User: The target is a pentapeptide repeat-containing protein from Rhodospirillales: MADADRSVAGIIEAHEAWLRGGGDTGKRGELLRLNMRDMDLRGAALANANIRECDLTGSDLSGSDLRGCSLVSSVMVGVNFTNALLDFTDMTDTDLRGANFTGASLNGVDMWRANLKGAIIDPITLHTILDCREPDESSAYFALTKYQSPA

The starting minibinder is: QKPLTRKEFEELKKKYGEIISDAFWVILDIPDEEEREEELEKILDENEEELGGDRERMRIPMDQVVRMIFQ

Where do they meet?

Expert: All structures and binding outcomes here are computed predictions, with nothing measured experimentally. The binder's second helix lies against the target's helix around His127 and Leu130, while its first helix reaches the target's loop bearing Asp110 and Trp112. Its fourth helix touches both regions.

User: The first step is R6V. The binder's Arg6 forms a salt bridge with the target's Asp110 and rests against Trp112. Is binding preserved?

Expert: No, predicted binding is greatly reduced, and the variant has no reliable placement. Valine is short and uncharged, so it probably replaces neither interaction.

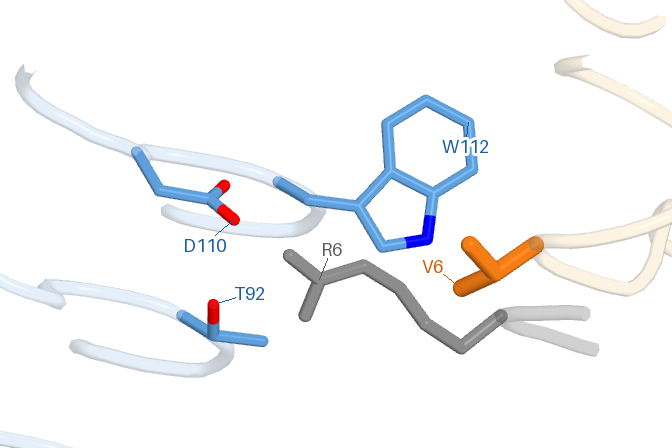
R6V near Thr92, Asp110 and Trp112, with the old side chain gray, the new one orange and target residues blue. Throughout, dashed lines are the polar contacts of just the one model drawn; the discussion ignores those that don't recur across predictions.

User: Would R6I, replacing the same arginine, tighten or loosen the grip?

Expert: Loosen it sharply, by prediction, again leaving the pose uncertain. A slightly larger hydrophobic group apparently cannot stand in for a long, charged one.

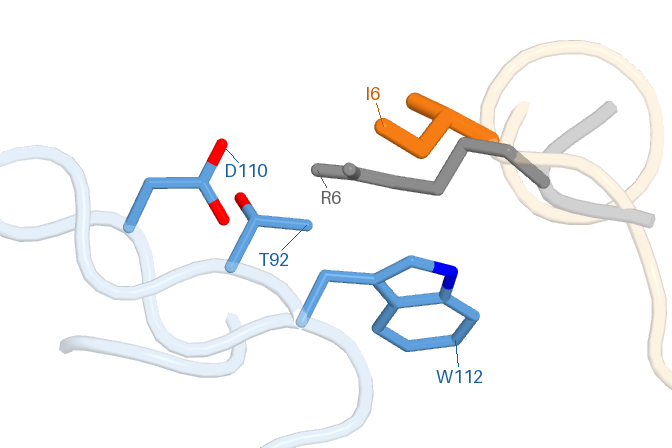
R6I near the target's Thr92, Asp110 and Trp112.

User: In G17L+E41Q, the binder's Gly17 grazes the target's Cys132 and Arg133, while Glu41 has no lasting contact. I need to match the best design so far. Does this clear that bar?

Expert: No, it is predicted to fall far short, with no dependable pose. Leucine may crowd a close approach that glycine allows, though the substitutions aren't tested separately.

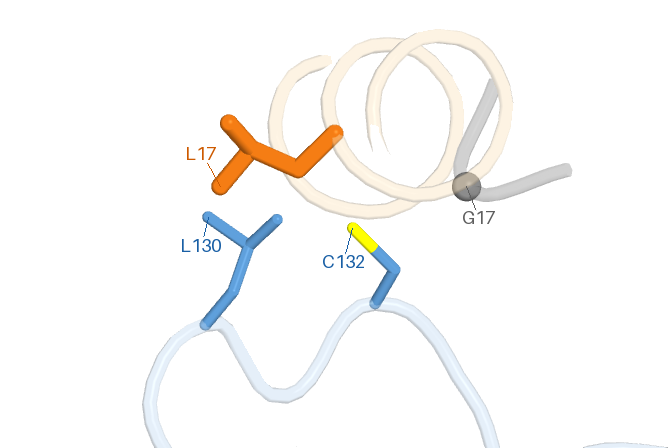
G17L laid onto the earlier pose, near the target's Leu130 and Cys132.

User: F70Y changes a fourth-helix residue with no steady hold on the target. Stronger or weaker?

Expert: Stronger in the prediction, so it is carried forward. Tyr70 only brushes the target's Lys117, but the binder shifts: its Leu28 gains the target's Leu126 and His127, and its Ser21 adds a backbone hydrogen bond to His127, while contacts with Cys132 fall away. The benefit may be indirect, since the tyrosine's own contact explains little.

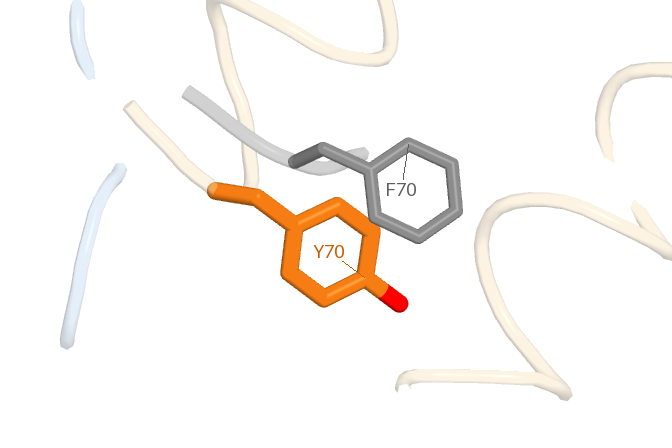
F70Y, with no target residue close enough to draw.

User: Take F24L+W25F, in the second helix. Phe24 sits against the target's Leu130 and Asp131; Trp25 hydrogen-bonds to His127 and touches Ile124, Ala143 and Tyr147. Where does it stand against the best design so far?

Expert: Far behind in predicted binding. The pose moves, putting Leu24 on the target's Cys132 and Phe25 on His127, Pro135 and Ser139. The binder's Ser21 also loses its hydrogen bonds to His127. Shrinking neighboring rings together may leave this helix poorly seated.

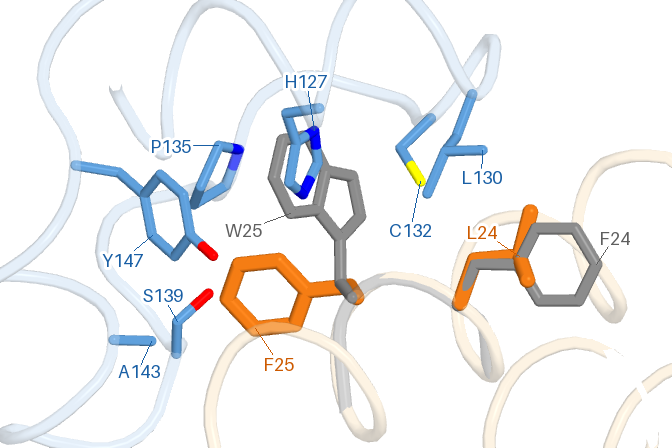
F24L+W25F with the old binder laid onto the new pose, near the target's His127, Leu130, Cys132 and Pro135.

User: W25F+I69V replaces that tryptophan and the binder's Ile69, which leans on the target's Leu116. Better or worse?

Expert: A worse binder, as modelled. Phe25 meets the target's His127 and Tyr141 without a hydrogen bond, and Val69 only skims Leu116 and its neighbors. Thinner packing at either position could be responsible.

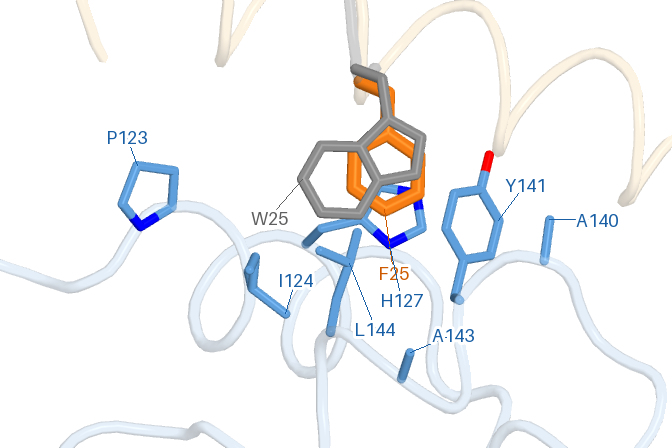
W25F near the target's Ile124, His127 and Tyr141.

User: R6E changes the arginine paired with the target's Asp110 and lying on Trp112. Does binding survive?

Expert: No, the prediction is much weaker. Glu6 puts a negative charge beside Asp110, likely turning attraction into repulsion, and the packing on Trp112 is gone.

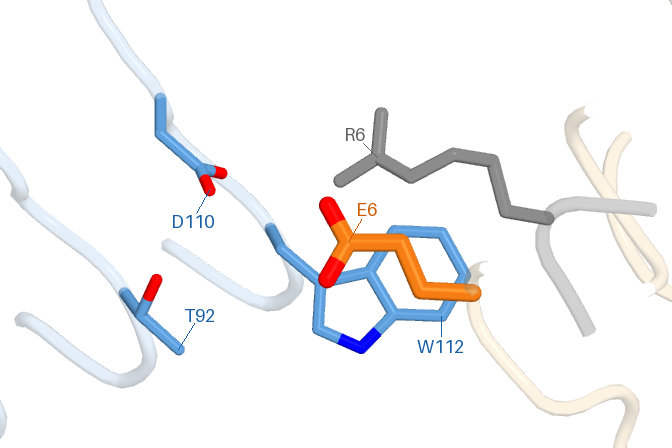
R6E near the target's Thr92, Asp110 and Trp112.

User: Would L28Y+V65A tighten or loosen the grip? Leu28 nestles against the target's Leu126, His127 and Leu130, and Val65 also touches Leu130.

Expert: Loosen it greatly, in the model. Tyr28 lies on the target's Pro123 instead, and Ala65 hardly reaches Leu130. As the pose shifts, the binder's Met68 loses its backbone hydrogen bonds with the target's Leu116 and Lys117. Added bulk at one position, lost bulk at the other, or both may spoil the fit.

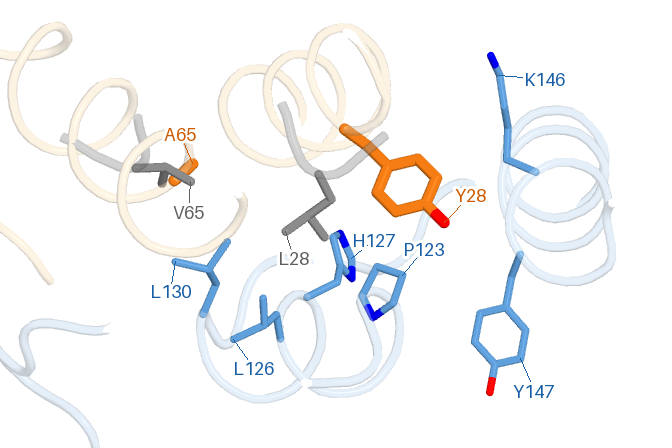
L28Y+V65A near the target's Pro123, Leu126, His127 and Leu130.

User: In F24L+D29F, Phe24 starts on the target's Leu130 and Asp131, and Asp29 just grazes Tyr147. Does it measure up to the best design so far?

Expert: Yes, it is predicted to surpass it, and both substitutions stay. Leu24 keeps the old partners and adds His127, while Phe29 covers the target's Pro123, Leu144 and Thr145. In the shifted pose, the binder's Gly17 backbone hydrogen-bonds to the target's Arg133, and its Asp22 to Ser139. A ring plausibly suits that largely nonpolar patch better than a carboxylate, though neither substitution is isolated.

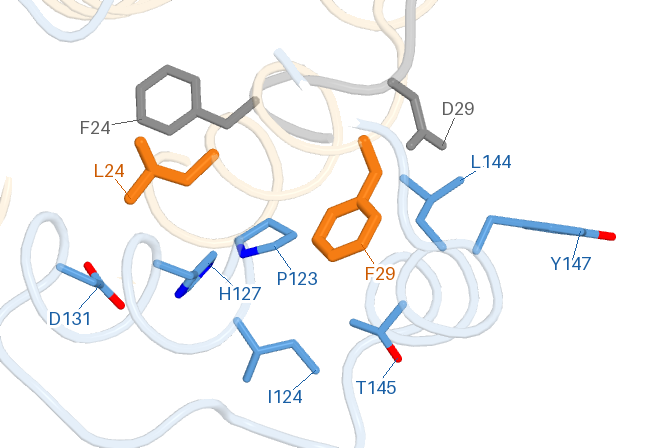
F24L+D29F near the target's Pro123, His127, Leu144 and Thr145.

User: Next is T5M+Y70Q. The binder's Thr5 brushes the target's Trp112, and Tyr70 now rests on Ala151. Stronger or weaker?

Expert: Much weaker, by prediction. Met5 still only brushes Trp112, and Gln70 leaves Ala151, barely reaching Lys117. The target's Arg133 loses its hydrogen bond with the binder's Gly17 and its salt bridge with Glu18. The ring may help maintain the pose, but T5M could also contribute.

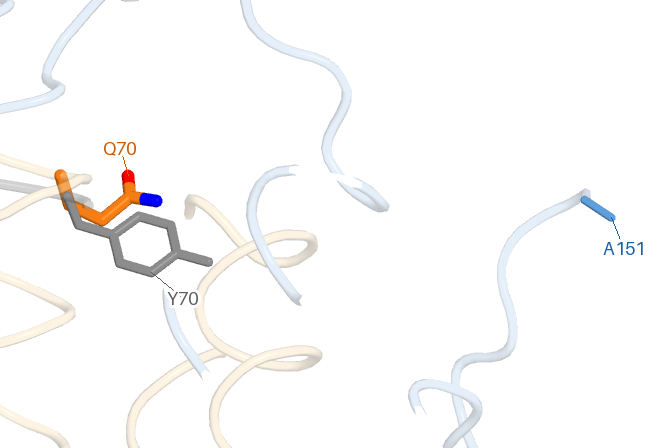
Y70Q near the target's Ala151.

User: Where does R6Y+Y70Q stand? It replaces the arginine on the target's Asp110 and Trp112, and the tyrosine on Ala151.

Expert: Far behind the best design so far in the prediction, with no trustworthy pose. Tyrosine cannot form the salt bridge, but Y70Q also appears in the previous setback, so either may be the cause.

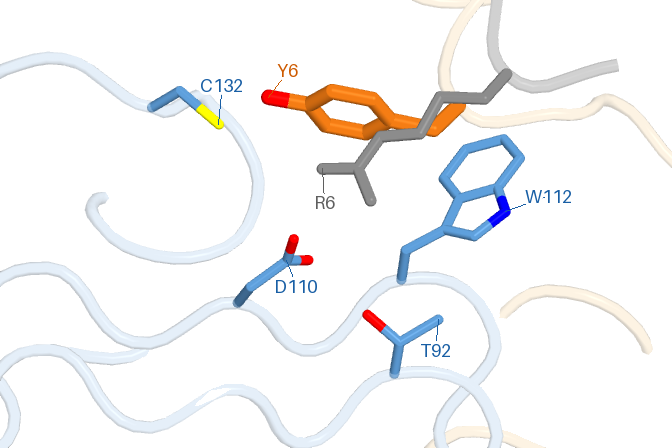
R6Y laid onto the earlier pose, near the target's Asp110 and Trp112.

User: Does D22E+I43N make a better or worse binder? Asp22 hydrogen-bonds to the target's Ser139, and both it and the third helix's Ile43 touch Tyr141.

Expert: Worse, as computed. Glu22 instead forms a salt bridge with the target's Lys146 and a hydrogen bond with Tyr147, while Asn43 loses steady contact. The binder's Glu18 also parts from the target's Arg133. The new polar bonds apparently don't repay these losses.

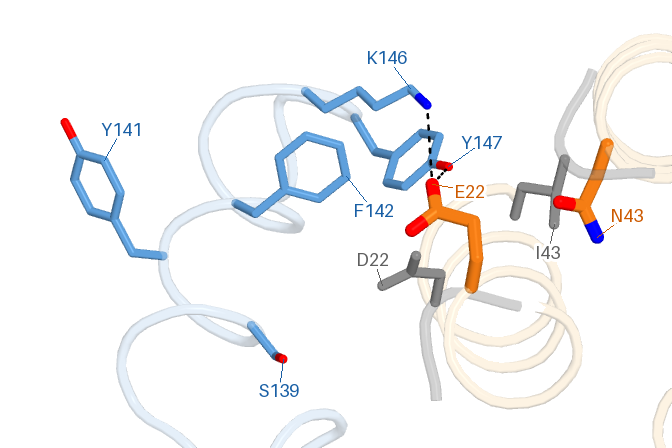
D22E+I43N near the target's Ser139, Tyr141, Lys146 and Tyr147.

User: Is binding preserved with W25Y? Trp25 now hydrogen-bonds to the target's His127 and sits among Ile124, Pro135, Tyr141, Phe142 and Thr145.

Expert: No, predicted binding drops. Tyr25 packs only against His127 and Ala143. Its hydroxyl may be awkward in this mostly hydrophobic pocket.

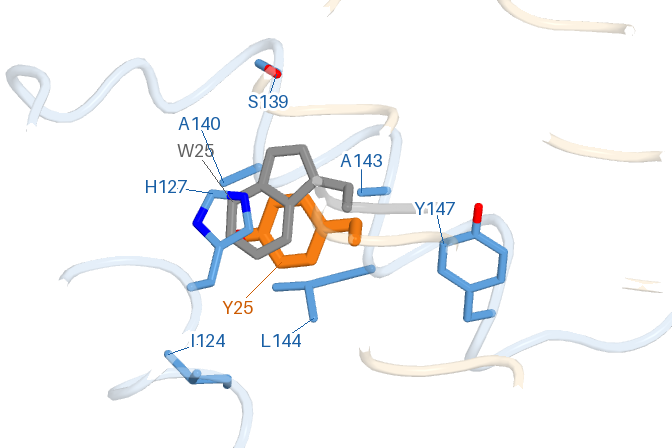
W25Y near the target's Ile124, His127 and Ala143.

User: Would Q64R+Q71V tighten or loosen the grip? The binder's Gln64 lightly touches the target's Trp112, and Gln71 just reaches Lys117.

Expert: It is expected to loosen it greatly. Arg64 packs against Trp112, and Val71 stays marginal. Elsewhere, the binder's Lys13 loses its hydrogen bond to the target's Asp131 backbone, and the second helix loses some packing. The local contacts don't explain so large a drop.

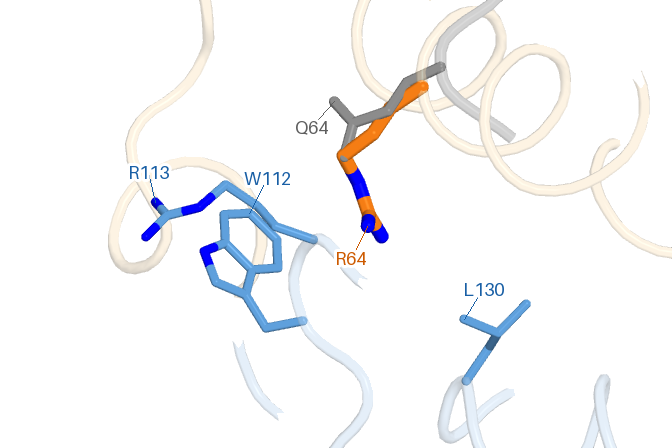
Q64R near the target's Trp112, Arg113 and Leu130.

User: R6M+F29L replaces the arginine on the target's Asp110 and Trp112, and the ring on Pro123, Leu144 and Thr145. Does it match the best design so far?

Expert: No, the prediction falls far short. Met6 scarcely touches Asp110, whereas Leu29 keeps Pro123 and Leu144 and trades Thr145 for Gln148. The missing salt bridge is the likelier cause, given the other position 6 variants, though F29L may add to it.

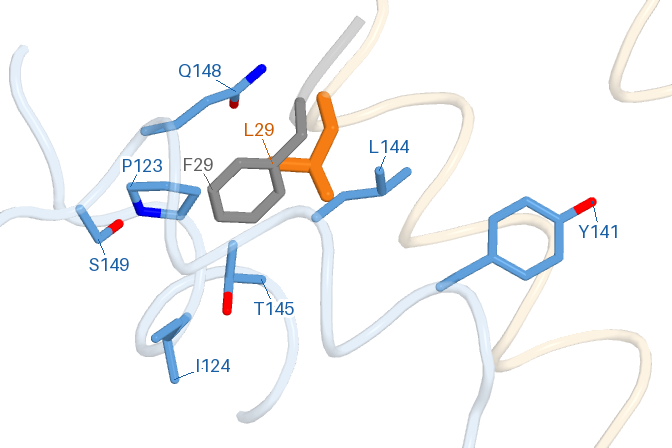
F29L near the target's Pro123, Leu144, Thr145 and Gln148.

User: W25F+Q71H changes the tryptophan bonded to the target's His127 in the Tyr141 pocket, and the glutamine grazing Lys117. Stronger or weaker?

Expert: Stronger, as predicted, and both are carried forward. Phe25 gives up the hydrogen bond but stays among the target's His127, Pro135, Tyr141, Phe142 and Thr145, while the binder's Phe29 takes over Ile124. His71 only grazes Lys117. Unlike the earlier W25F variants, this one has Phe29, whose accompanying pose may suit a plain ring, though Q71H could share the credit.

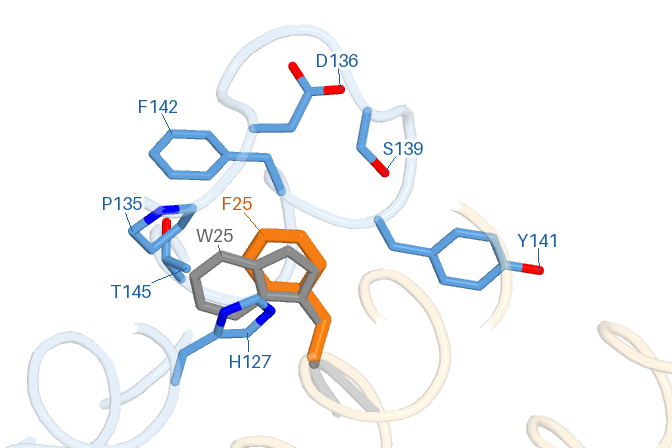
W25F near the target's His127, Pro135, Tyr141 and Phe142.

User: The binder's Phe9 lies against the target's Trp112. Where does F9Y stand?

Expert: Level with the best design so far in predicted binding, so Phe9 stays. Tyr9 keeps the same packing, suggesting the hydroxyl adds little.

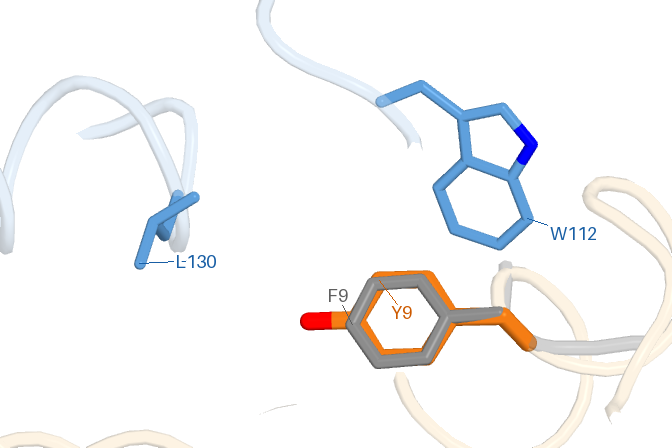
F9Y near the target's Trp112 and Leu130.

User: In F25Q+M68Q, Phe25 starts in the pocket by the target's His127 and Tyr141. Met68 touches Leu116 and Leu130 and makes backbone hydrogen bonds with Leu116 and Lys117. Better or worse?

Expert: Much worse, according to the model. Gln25 hydrogen-bonds to the target's Ser139 and nearby backbone but loses most of its packing. Gln68 keeps the backbone bonds and adds bonds to Met111 and Ala114, yet its side chain leaves both leucines. Extra hydrogen bonds seemingly cannot replace the hydrophobic contact.

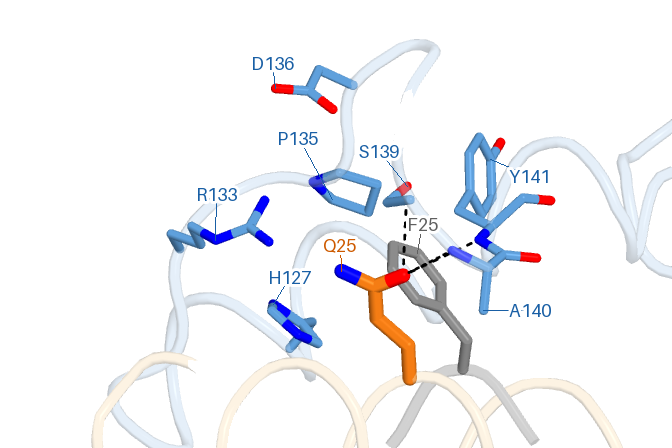
F25Q near the target's His127, Ser139, Ala140 and Tyr141.

User: Which design is best overall?

Expert: The one carrying F24L+W25F+D29F+F70Y+Q71H, predicted to bind far better than the start, with a confidently modelled interface: QKPLTRKEFEELKKKYGEIISDALFVILFIPDEEEREEELEKILDENEEELGGDRERMRIPMDQVVRMIYH

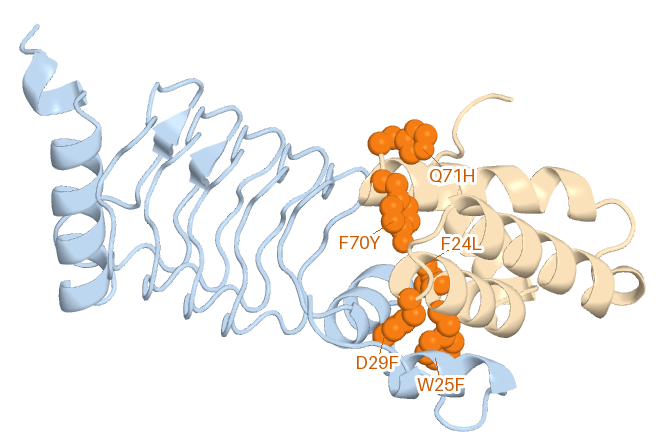
The final complex, with the target pale blue, the binder pale orange and side chains differing from the start as orange spheres.

User: What does this target want from a binder?

Expert: The predictions most clearly favor arginine at binder position 6, pairing with the target's Asp110 and lying on Trp112, which also accepts phenylalanine or tyrosine from position 9.

Along the second helix they favor hydrophobic side chains: Leu24 and Leu28 around the target's His127, Phe25 in the pocket by Pro135, Tyr141 and Phe142, and Phe29 over Pro123 and Leu144. The binder's Gly17 and Glu18 hold the target's Arg133, and its Asp22 and Ile43 meet Tyr141. In the fourth helix, Met68 and Ile69 cover the target's Leu116, and tyrosine is favored at 70, perhaps indirectly.

The predictions argue against neutral or acidic replacements at 6 and polar groups at 25. More tentatively, since these come from paired substitutions, they disfavor added bulk at 17 or 28 and polar residues at 43 or 68.